# Designing a helical minibinder against an octanoyltransferase

The site considered here, on an octanoyltransferase from Dictyoglomus, mixes nonpolar side chains with charged ones. That poses a chemical problem: covering a greasy group releases water favorably, but covering a charge is costly unless something replaces the water around it. Our binder is a small helical protein of 82 residues.

Target sequence: MKKLLVIDFKEKIKYEDAWNFQRKLHDLRVNNIIYDTLILLEHFPVITLGKFGNESNLLKRKEELEDIGIDFLRVDRGGDITYHGPLQLVGYLIFRVEGVKNFVLKIERSIINVLNEYGIEAKENLKYPGVWVGDRKIAAIGIAIKKKVSYHGFALNVSNDLTPFSYIIPCGLKDKKVTSILKEADFSPSMEDVKKKVCLSVVREFGFDSFKVFNFSSYKELSNFDMLLEDQ

Starting binder sequence: MGEGYTPAQRAMYYRLKAAALEQLDIVEGDPNPSEATLDRLDSAYQDLMVYVFPDLKGKEPELLAEANAIKERFEKAMARAQ

Predicted complex (target, then binder):
Amino acid sequence: MKKLLVIDFKEKIKYEDAWNFQRKLHDLRVNNIIYDTLILLEHFPVITLGKFGNESNLLKRKEELEDIGIDFLRVDRGGDITYHGPLQLVGYLIFRVEGVKNFVLKIERSIINVLNEYGIEAKENLKYPGVWVGDRKIAAIGIAIKKKVSYHGFALNVSNDLTPFSYIIPCGLKDKKVTSILKEADFSPSMEDVKKKVCLSVVREFGFDSFKVFNFSSYKELSNFDMLLEDQ
Amino acid sequence: MGEGYTPAQRAMYYRLKAAALEQLDIVEGDPNPSEATLDRLDSAYQDLMVYVFPDLKGKEPELLAEANAIKERFEKAMARAQ
């Protein structure tokens, strides 16, 4: 029997707070204390540079980012530079992984299934990571794996402001080839609807038998979640 | 860039490959490796696999084949340490 835990944050979370929480859940998963876990959230505005990235892909000075309320962080996920902000759905997967190729493909397919439900024809790209509508990236994928357990995951553009993507050159591509559900469907689904569809699609693609959702409003409630997991 | 890794991407691949091979040599040569030694191998190996898969989807089949050979050695080394 294969069960998924889903942690759904209703409020925006600081990147570092979610990153610390992922490390804690990763340790629990490595020790088989919890099931595979999907975290769904939005971030306050942040540009992150992955471990394979080049700082020259940042087109604004860090002081300029600070002036407009965008944090900058170097992080330990795979991939290069990307942006997170309000109305972008971030999903972190704390999963036991048997093969990187199949793991990434299942993430991509999970997102593609959701986009199909909104009438958006999306595909993975053979040459560039992520989920694409034509030549426009709608979701970024960046993971890390340690001791056969993943962390980090994906970022799906729902209705977020795409302007901050013009401050970076993602994956060395000439930029501004990003899009969102809002732009492609001319319709802004609720974040709750997108989260529900993503959750069900992940359950299907990864072959989970059941799932349980925990809802939290704030980072402070993360401590309470740890106590609930210990009662398992 | 159309067909393959840029020079910077290829350099990153070779750095990650060298790190994984170094740790494999250490573990394969140690009849009773410590947990810390196995963790270093796992970290180096996973960094290589994460790097090559998303960026090598048909770009560099020869580099992917090298990474898959390292995968086989990694799996053997970890199984022996069980």

Plausible as they may seem, all the structures and binding effects here are computed, not measured. The starting design has no reliably predicted position on the target. Each mutant is built on the best design so far and compared with it.

## Glu3Asp/Asp39Asn

If Glu3Asp/Asp39Asn is made, binding to the target is likely to be poorer. One substitution shortens an acid in the binder's opening loop, and the other removes a charge from helix 2. Neither design docks convincingly, so contacts cannot explain the difference, and we keep the starting sequence.

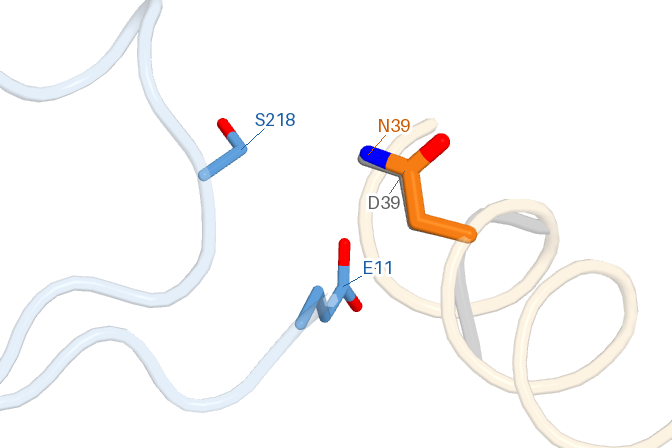
Asp39Asn near target Glu11 and Ser218, with the old binder laid onto the new pose; in close-ups the old side chain is gray, the new one orange and target residues blue. Each close-up shows one of several predicted models, with close polar atoms joined by dashes; only those that persist from model to model count as bonds in the text.

## Ala44Leu/Lys59Asp

For the Ala44Leu/Lys59Asp mutant, the predicted interface is weaker. Helix 2 gains nonpolar bulk and a binder loop has a charge reversed, but the placement stays uncertain. Both substitutions are dropped.

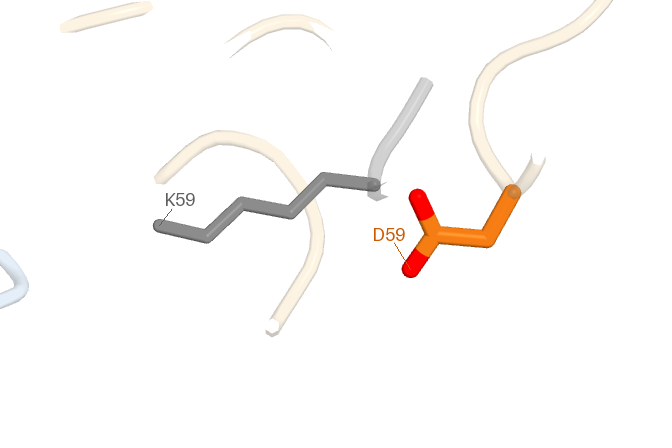
Lys59Asp, with the old binder laid onto the new pose and no target residue close enough to draw.

## Asp39Leu

With the starting design as the baseline, Asp39Leu lowers predicted affinity. Leucine favors helices and offers a greasy surface, yet placing it here in helix 2 produces no dependable binding arrangement.

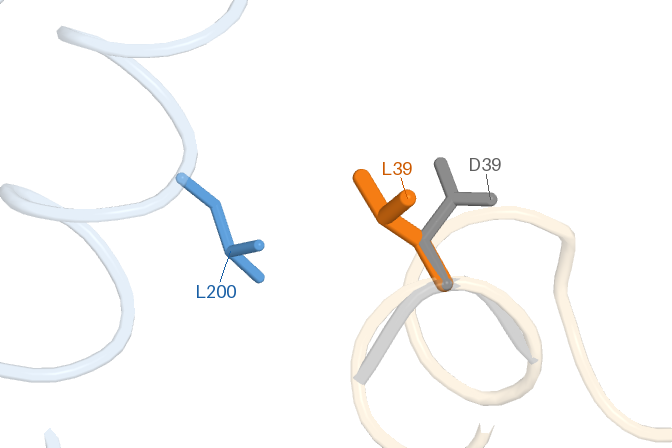
Asp39Leu near target Leu200, with the old binder laid onto the new pose.

## Leu16Met/Asp39Tyr

In the Leu16Met/Asp39Tyr mutant, the modelled association is weaker than in the starting design. A more flexible side chain in helix 1 and an aromatic ring in helix 2 still leave the docking unresolved. Every replacement of binder Asp39 has now fared worse, though only leucine was tested alone.

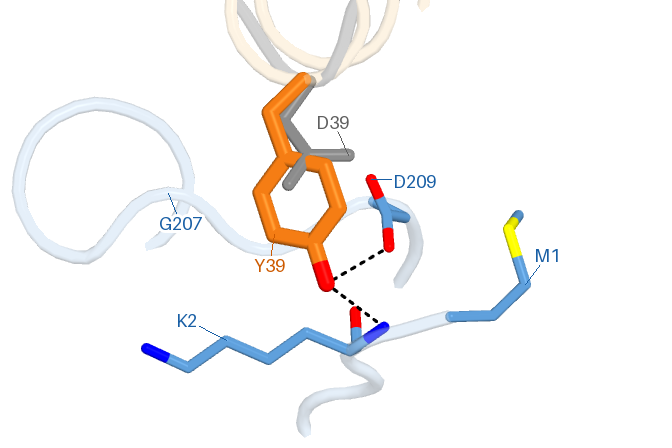
Asp39Tyr near target Met1, Lys2, Gly207 and Asp209, with the old binder laid onto the new pose.

## Glu35Asn/Asp42Arg

If Glu35Asn/Asp42Arg is introduced, binding is expected to suffer. Helix 2 loses two acids and gains a positive charge. There are again no trustworthy contacts to interpret, and the starting design stays.

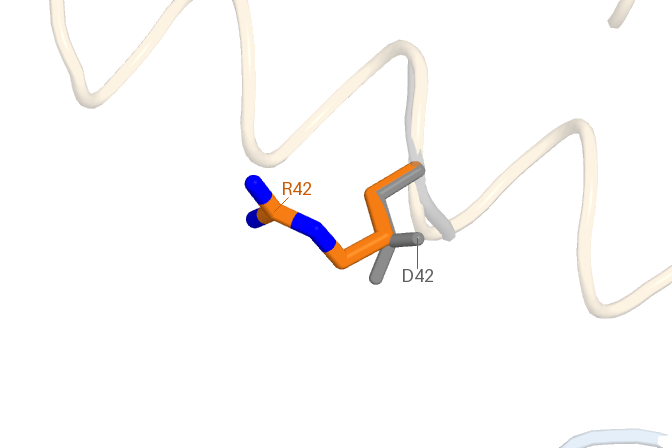
Asp42Arg, with the old binder laid onto the new pose and no target residue close enough to draw.

## Gln46Tyr

For the Gln46Tyr mutant, predicted binding is far better, and a well-defined pose appears. The new tyrosine on helix 2 rests against target Val100, on a helix, Ile145, on a strand, and Lys148, in a loop.

Glutamine is flexible and polar, whereas tyrosine presents a broad, rigid ring. That ring can cover valine and isoleucine and lie along the hydrocarbon stem of a lysine, which probably anchors the helix. Because the substitution is made alone, it earns the credit. This is now the best design so far.

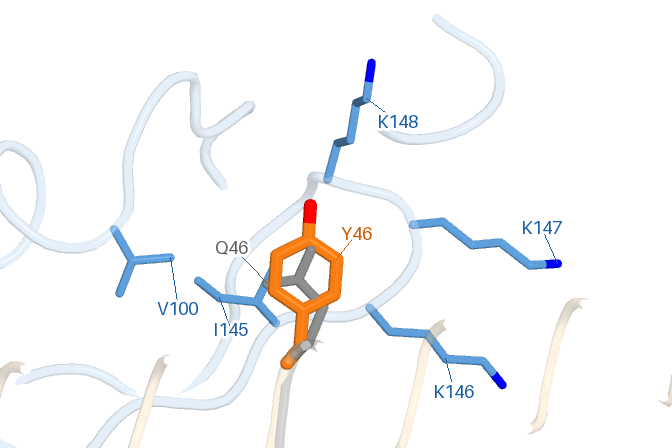
Gln46Tyr with target Val100, Ile145, Lys146, Lys147 and Lys148.

## Lys59Gln/Leu63Val

With the Tyr46 design as the baseline, Lys59Gln/Leu63Val sharply lowers predicted affinity. Binder Lys59, in the loop after helix 2, forms a salt bridge with target Glu124, while glutamine makes no lasting contact. Position 63, in helix 3, has no persistent target contact with either side chain.

The binder shifts. Its Asp47 meets target Phe52, but its Phe53 leaves target Val100 and Lys101, and its Asp42 stops packing against target Lys147. The lost charge may matter, or valine may disturb helix 3; this pair cannot separate the two. Neither is kept.

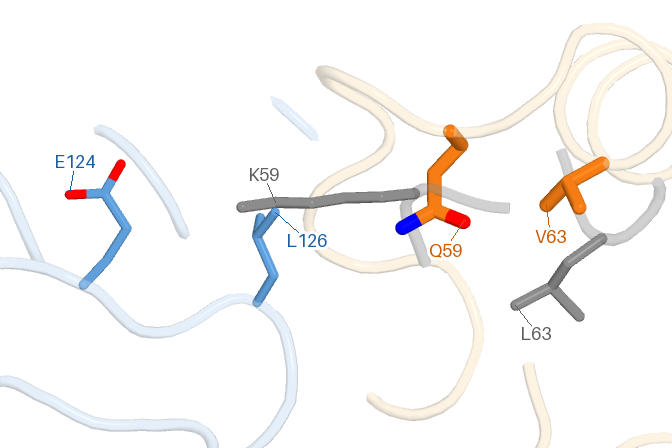
Lys59Gln/Leu63Val with target Glu124 and Leu126.

## Ala8Glu

In the Ala8Glu mutant, the computed association is weaker than in the best design so far. Neither side chain at this helix 1 position stays in touch with the target, yet the pose moves and binder Lys57 loses its packing against target Tyr128. The effect seems indirect, and the contacts do not reveal its cause. Alanine stays.

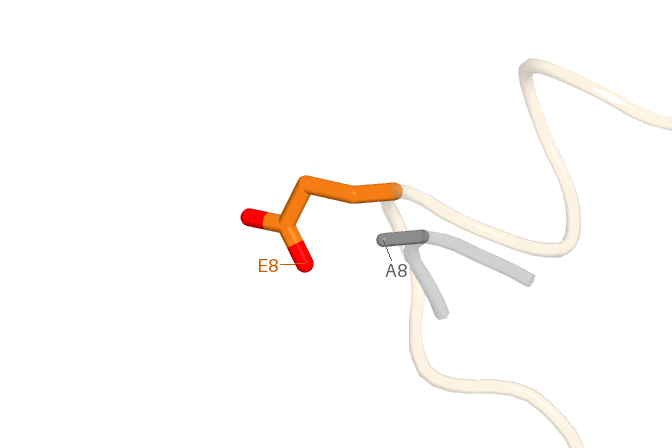
Ala8Glu, with no target residue close enough to draw.

## Gly58Ala

If Gly58Ala is made, binding is likely to be much poorer. This loop glycine has no stable target contact, and alanine merely grazes target Leu126. As the binder shifts, its Lys57 comes away from target Lys127 and Tyr128, and its Asp42 loses packing against target Lys147.

Glycine permits backbone angles that other residues find costly, so it may let this loop turn and present its neighbor to the target. We retain it.

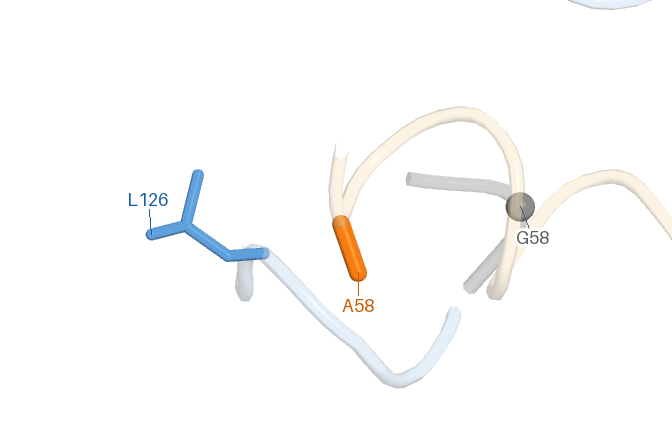
Gly58Ala near target Leu126, with the old binder laid onto the new pose.

## Tyr51Glu

For the Tyr51Glu mutant, the modelled interface is far weaker. Binder Tyr51, on helix 2, lies against target Phe52. Glutamate still touches that ring and adds a hydrogen bond to the backbone of target Gly79, while binder Asp47 also reaches target Phe52.

However, the pose changes. Binder Met49 leaves target Val100, and binder Lys57 loses its salt bridge to target Glu108 and its hydrogen bond to the backbone of target Asn125. An acid is probably a poor replacement for ring-against-ring packing, even with a new hydrogen bond. Tyrosine stays.

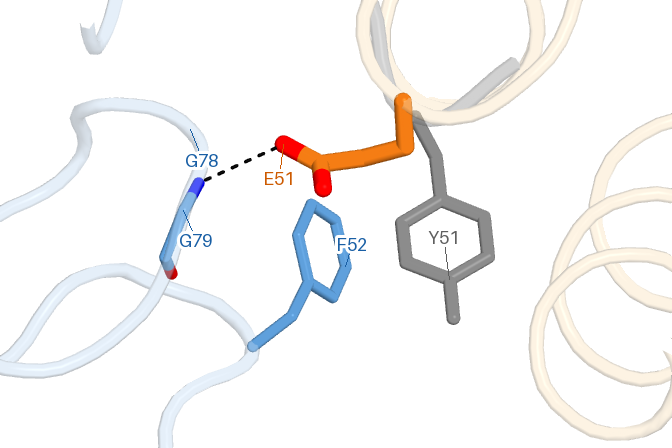
Tyr51Glu with target Phe52, Gly78 and Gly79.

## Pro54Ala/Glu60Asp

With the best design so far as the baseline, Pro54Ala/Glu60Asp raises predicted affinity. Binder Pro54, in helix 2, sits against target Val104, whereas alanine only brushes target Val104 and Pro129. Loop position 60 makes no sustained target contact as either acid.

The gains appear elsewhere: binder Asp39 forms a salt bridge with target Lys147, and binder Asp55 packs against target Phe52. Proline lacks the backbone NH that a helix uses for hydrogen bonding, so its removal may let helix 2 settle better. That is an inference, since neither substitution is tested alone. Both are carried forward.

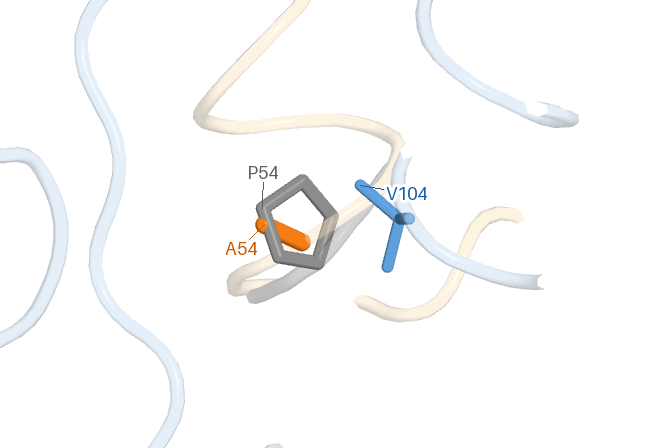
Pro54Ala with target Val104.

## Tyr46Lys

In the Tyr46Lys mutant, the predicted association is far weaker than in the best design so far. The ring's contacts with target Val100, Ile145 and Lys148 give way to no reliable pose at all. Lysine offers little flat surface and would bring positive charge toward target Lys146, Lys147 and Lys148. As with glutamine, a flexible polar side chain seems unable to anchor the helix, so we keep tyrosine.

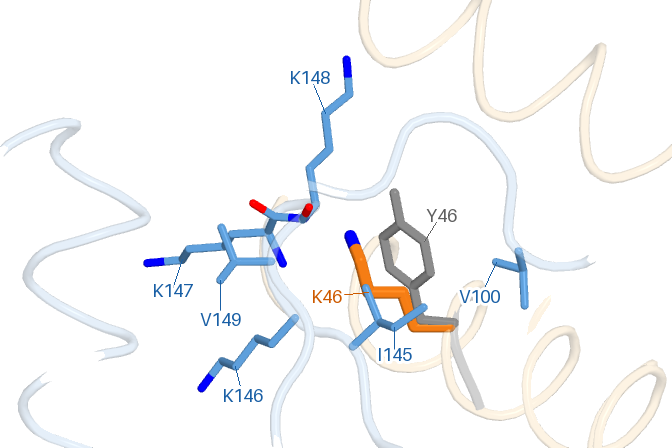
Tyr46Lys, laid onto the earlier design's pose, with target Val100, Ile145, Lys146, Lys147, Lys148 and Val149.

## Phe53Leu/Lys57Ser

If Phe53Leu/Lys57Ser is made, binding is likely to be comparable. On helix 2, leucine preserves phenylalanine's packing against target Val100 and Lys101. In the loop, serine gives up lysine's salt bridges to target Glu108 and Glu124 and its packing on target Leu126 and Tyr128. It still touches target Lys127 and hydrogen-bonds to the backbone of target Leu126.

Binder Asp47 also meets target Phe52, and binder Leu64 meets target Lys101. These gains may offset the losses, or the salt bridges may be worth little in water. The pair is not adopted.

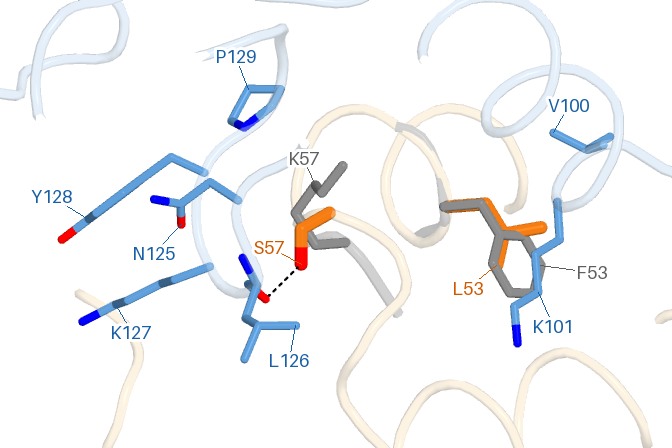
Phe53Leu/Lys57Ser with target Val100, Lys101, Asn125, Leu126, Lys127, Tyr128 and Pro129.

## Lys57Arg

For the Lys57Arg mutant, predicted binding is about the same. Arginine keeps the salt bridge to target Glu108 and the packing along target Leu126, Lys127 and Tyr128. It loses the bridge to target Glu124, but reaches target Pro129 and hydrogen-bonds to the backbone of target Asn125. The exchange appears even, and lysine remains.

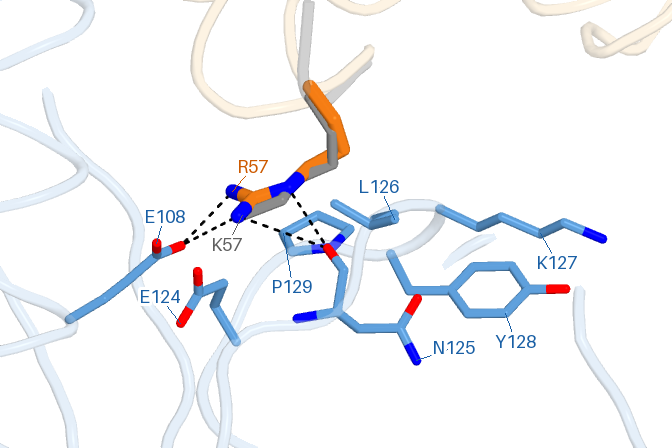
Lys57Arg with target Glu108, Glu124, Asn125, Leu126, Lys127, Tyr128 and Pro129.

## Tyr46Trp/Lys59Trp

With the best design so far as the baseline, Tyr46Trp/Lys59Trp leaves predicted affinity roughly unchanged. Tryptophan at binder position 46 keeps tyrosine's partners and adds target Lys146, consistent with a patch that suits aromatic rings. Binder Lys59, which in this background rests on target Leu126, gives way to a ring touching target Lys127.

Meanwhile, binder Ala54 packs against target Ile143, and binder Lys57 loses its bridge to target Glu124. With no net benefit, neither substitution is kept.

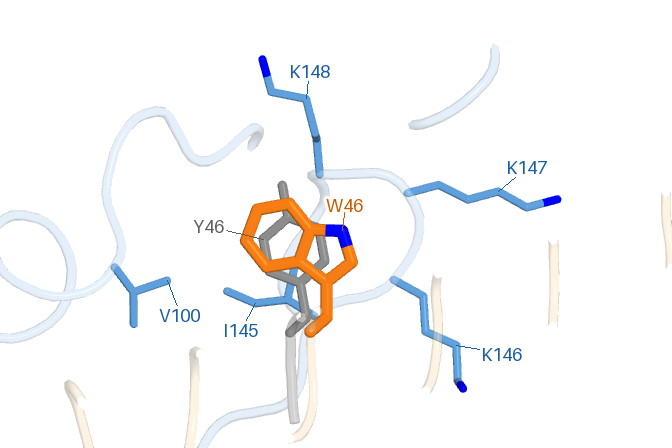
Tyr46Trp with target Val100, Ile145, Lys146, Lys147 and Lys148.

## Asp47Phe/Lys59Tyr

In the Asp47Phe/Lys59Tyr mutant, the computed association is about as strong as in the best design so far. On helix 2, phenylalanine still packs against target Lys51 but cannot form aspartate's salt bridge with it. Tyrosine at binder position 59 keeps target Leu126 and adds target Lys127. Extra packing may balance the lost ion pair, and the pair is not adopted.

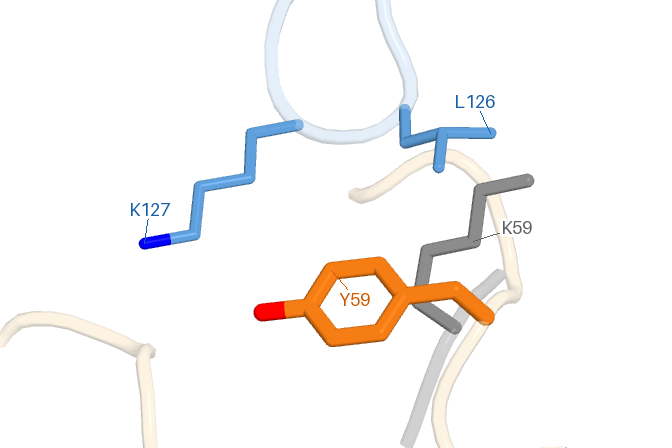
Lys59Tyr with target Leu126 and Lys127.

## The final design

The best design overall carries Gln46Tyr/Pro54Ala/Glu60Asp. It has a confidently modelled interface and is predicted to bind far better than the start.

Final binder sequence: MGEGYTPAQRAMYYRLKAAALEQLDIVEGDPNPSEATLDRLDSAYYDLMVYVFADLKGKDPELLAEANAIKERFEKAMARAQ

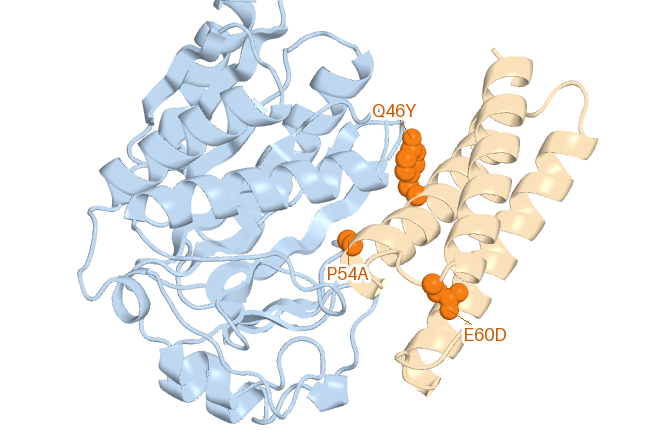
The whole final complex, with the target pale blue, the binder pale orange and side chains that differ from the start as orange spheres.

## What this target wants from a binder

Above all, the predictions favor an aromatic ring at binder position 46, against target Val100, Ile145 and Lys148. Helix 2 extends this nonpolar face: its Met49 meets target Val100, its Val50 meets target Ile143 and Ile145, and its Phe53 meets target Val100 and Lys101. Leucine appears acceptable at 53. A second patch centers on target Phe52, where the predictions favor keeping binder Tyr51, flanked by Met12 and Leu16 from helix 1.

Binder acids provide polar contacts in the model: Asp39 and Asp42 with target Lys147, Asp47 with target Lys51, and Asp55 with the backbone of target Gly79. The loop after helix 2 lies along target Leu126 to Tyr128. There the predictions favor glycine at binder position 58 but accept arginine at 57 and, in paired substitutions, serine at 57 or a ring at 59. Alanine at 54 and aspartate at 60 are favored as a pair.

The predictions argue against glutamine or lysine at binder position 46, glutamate at 51 or 8, alanine at 58, and the Lys59Gln/Leu63Val combination. They favor securing the aromatic packing and the backbone shape that presents it over simply adding contacts.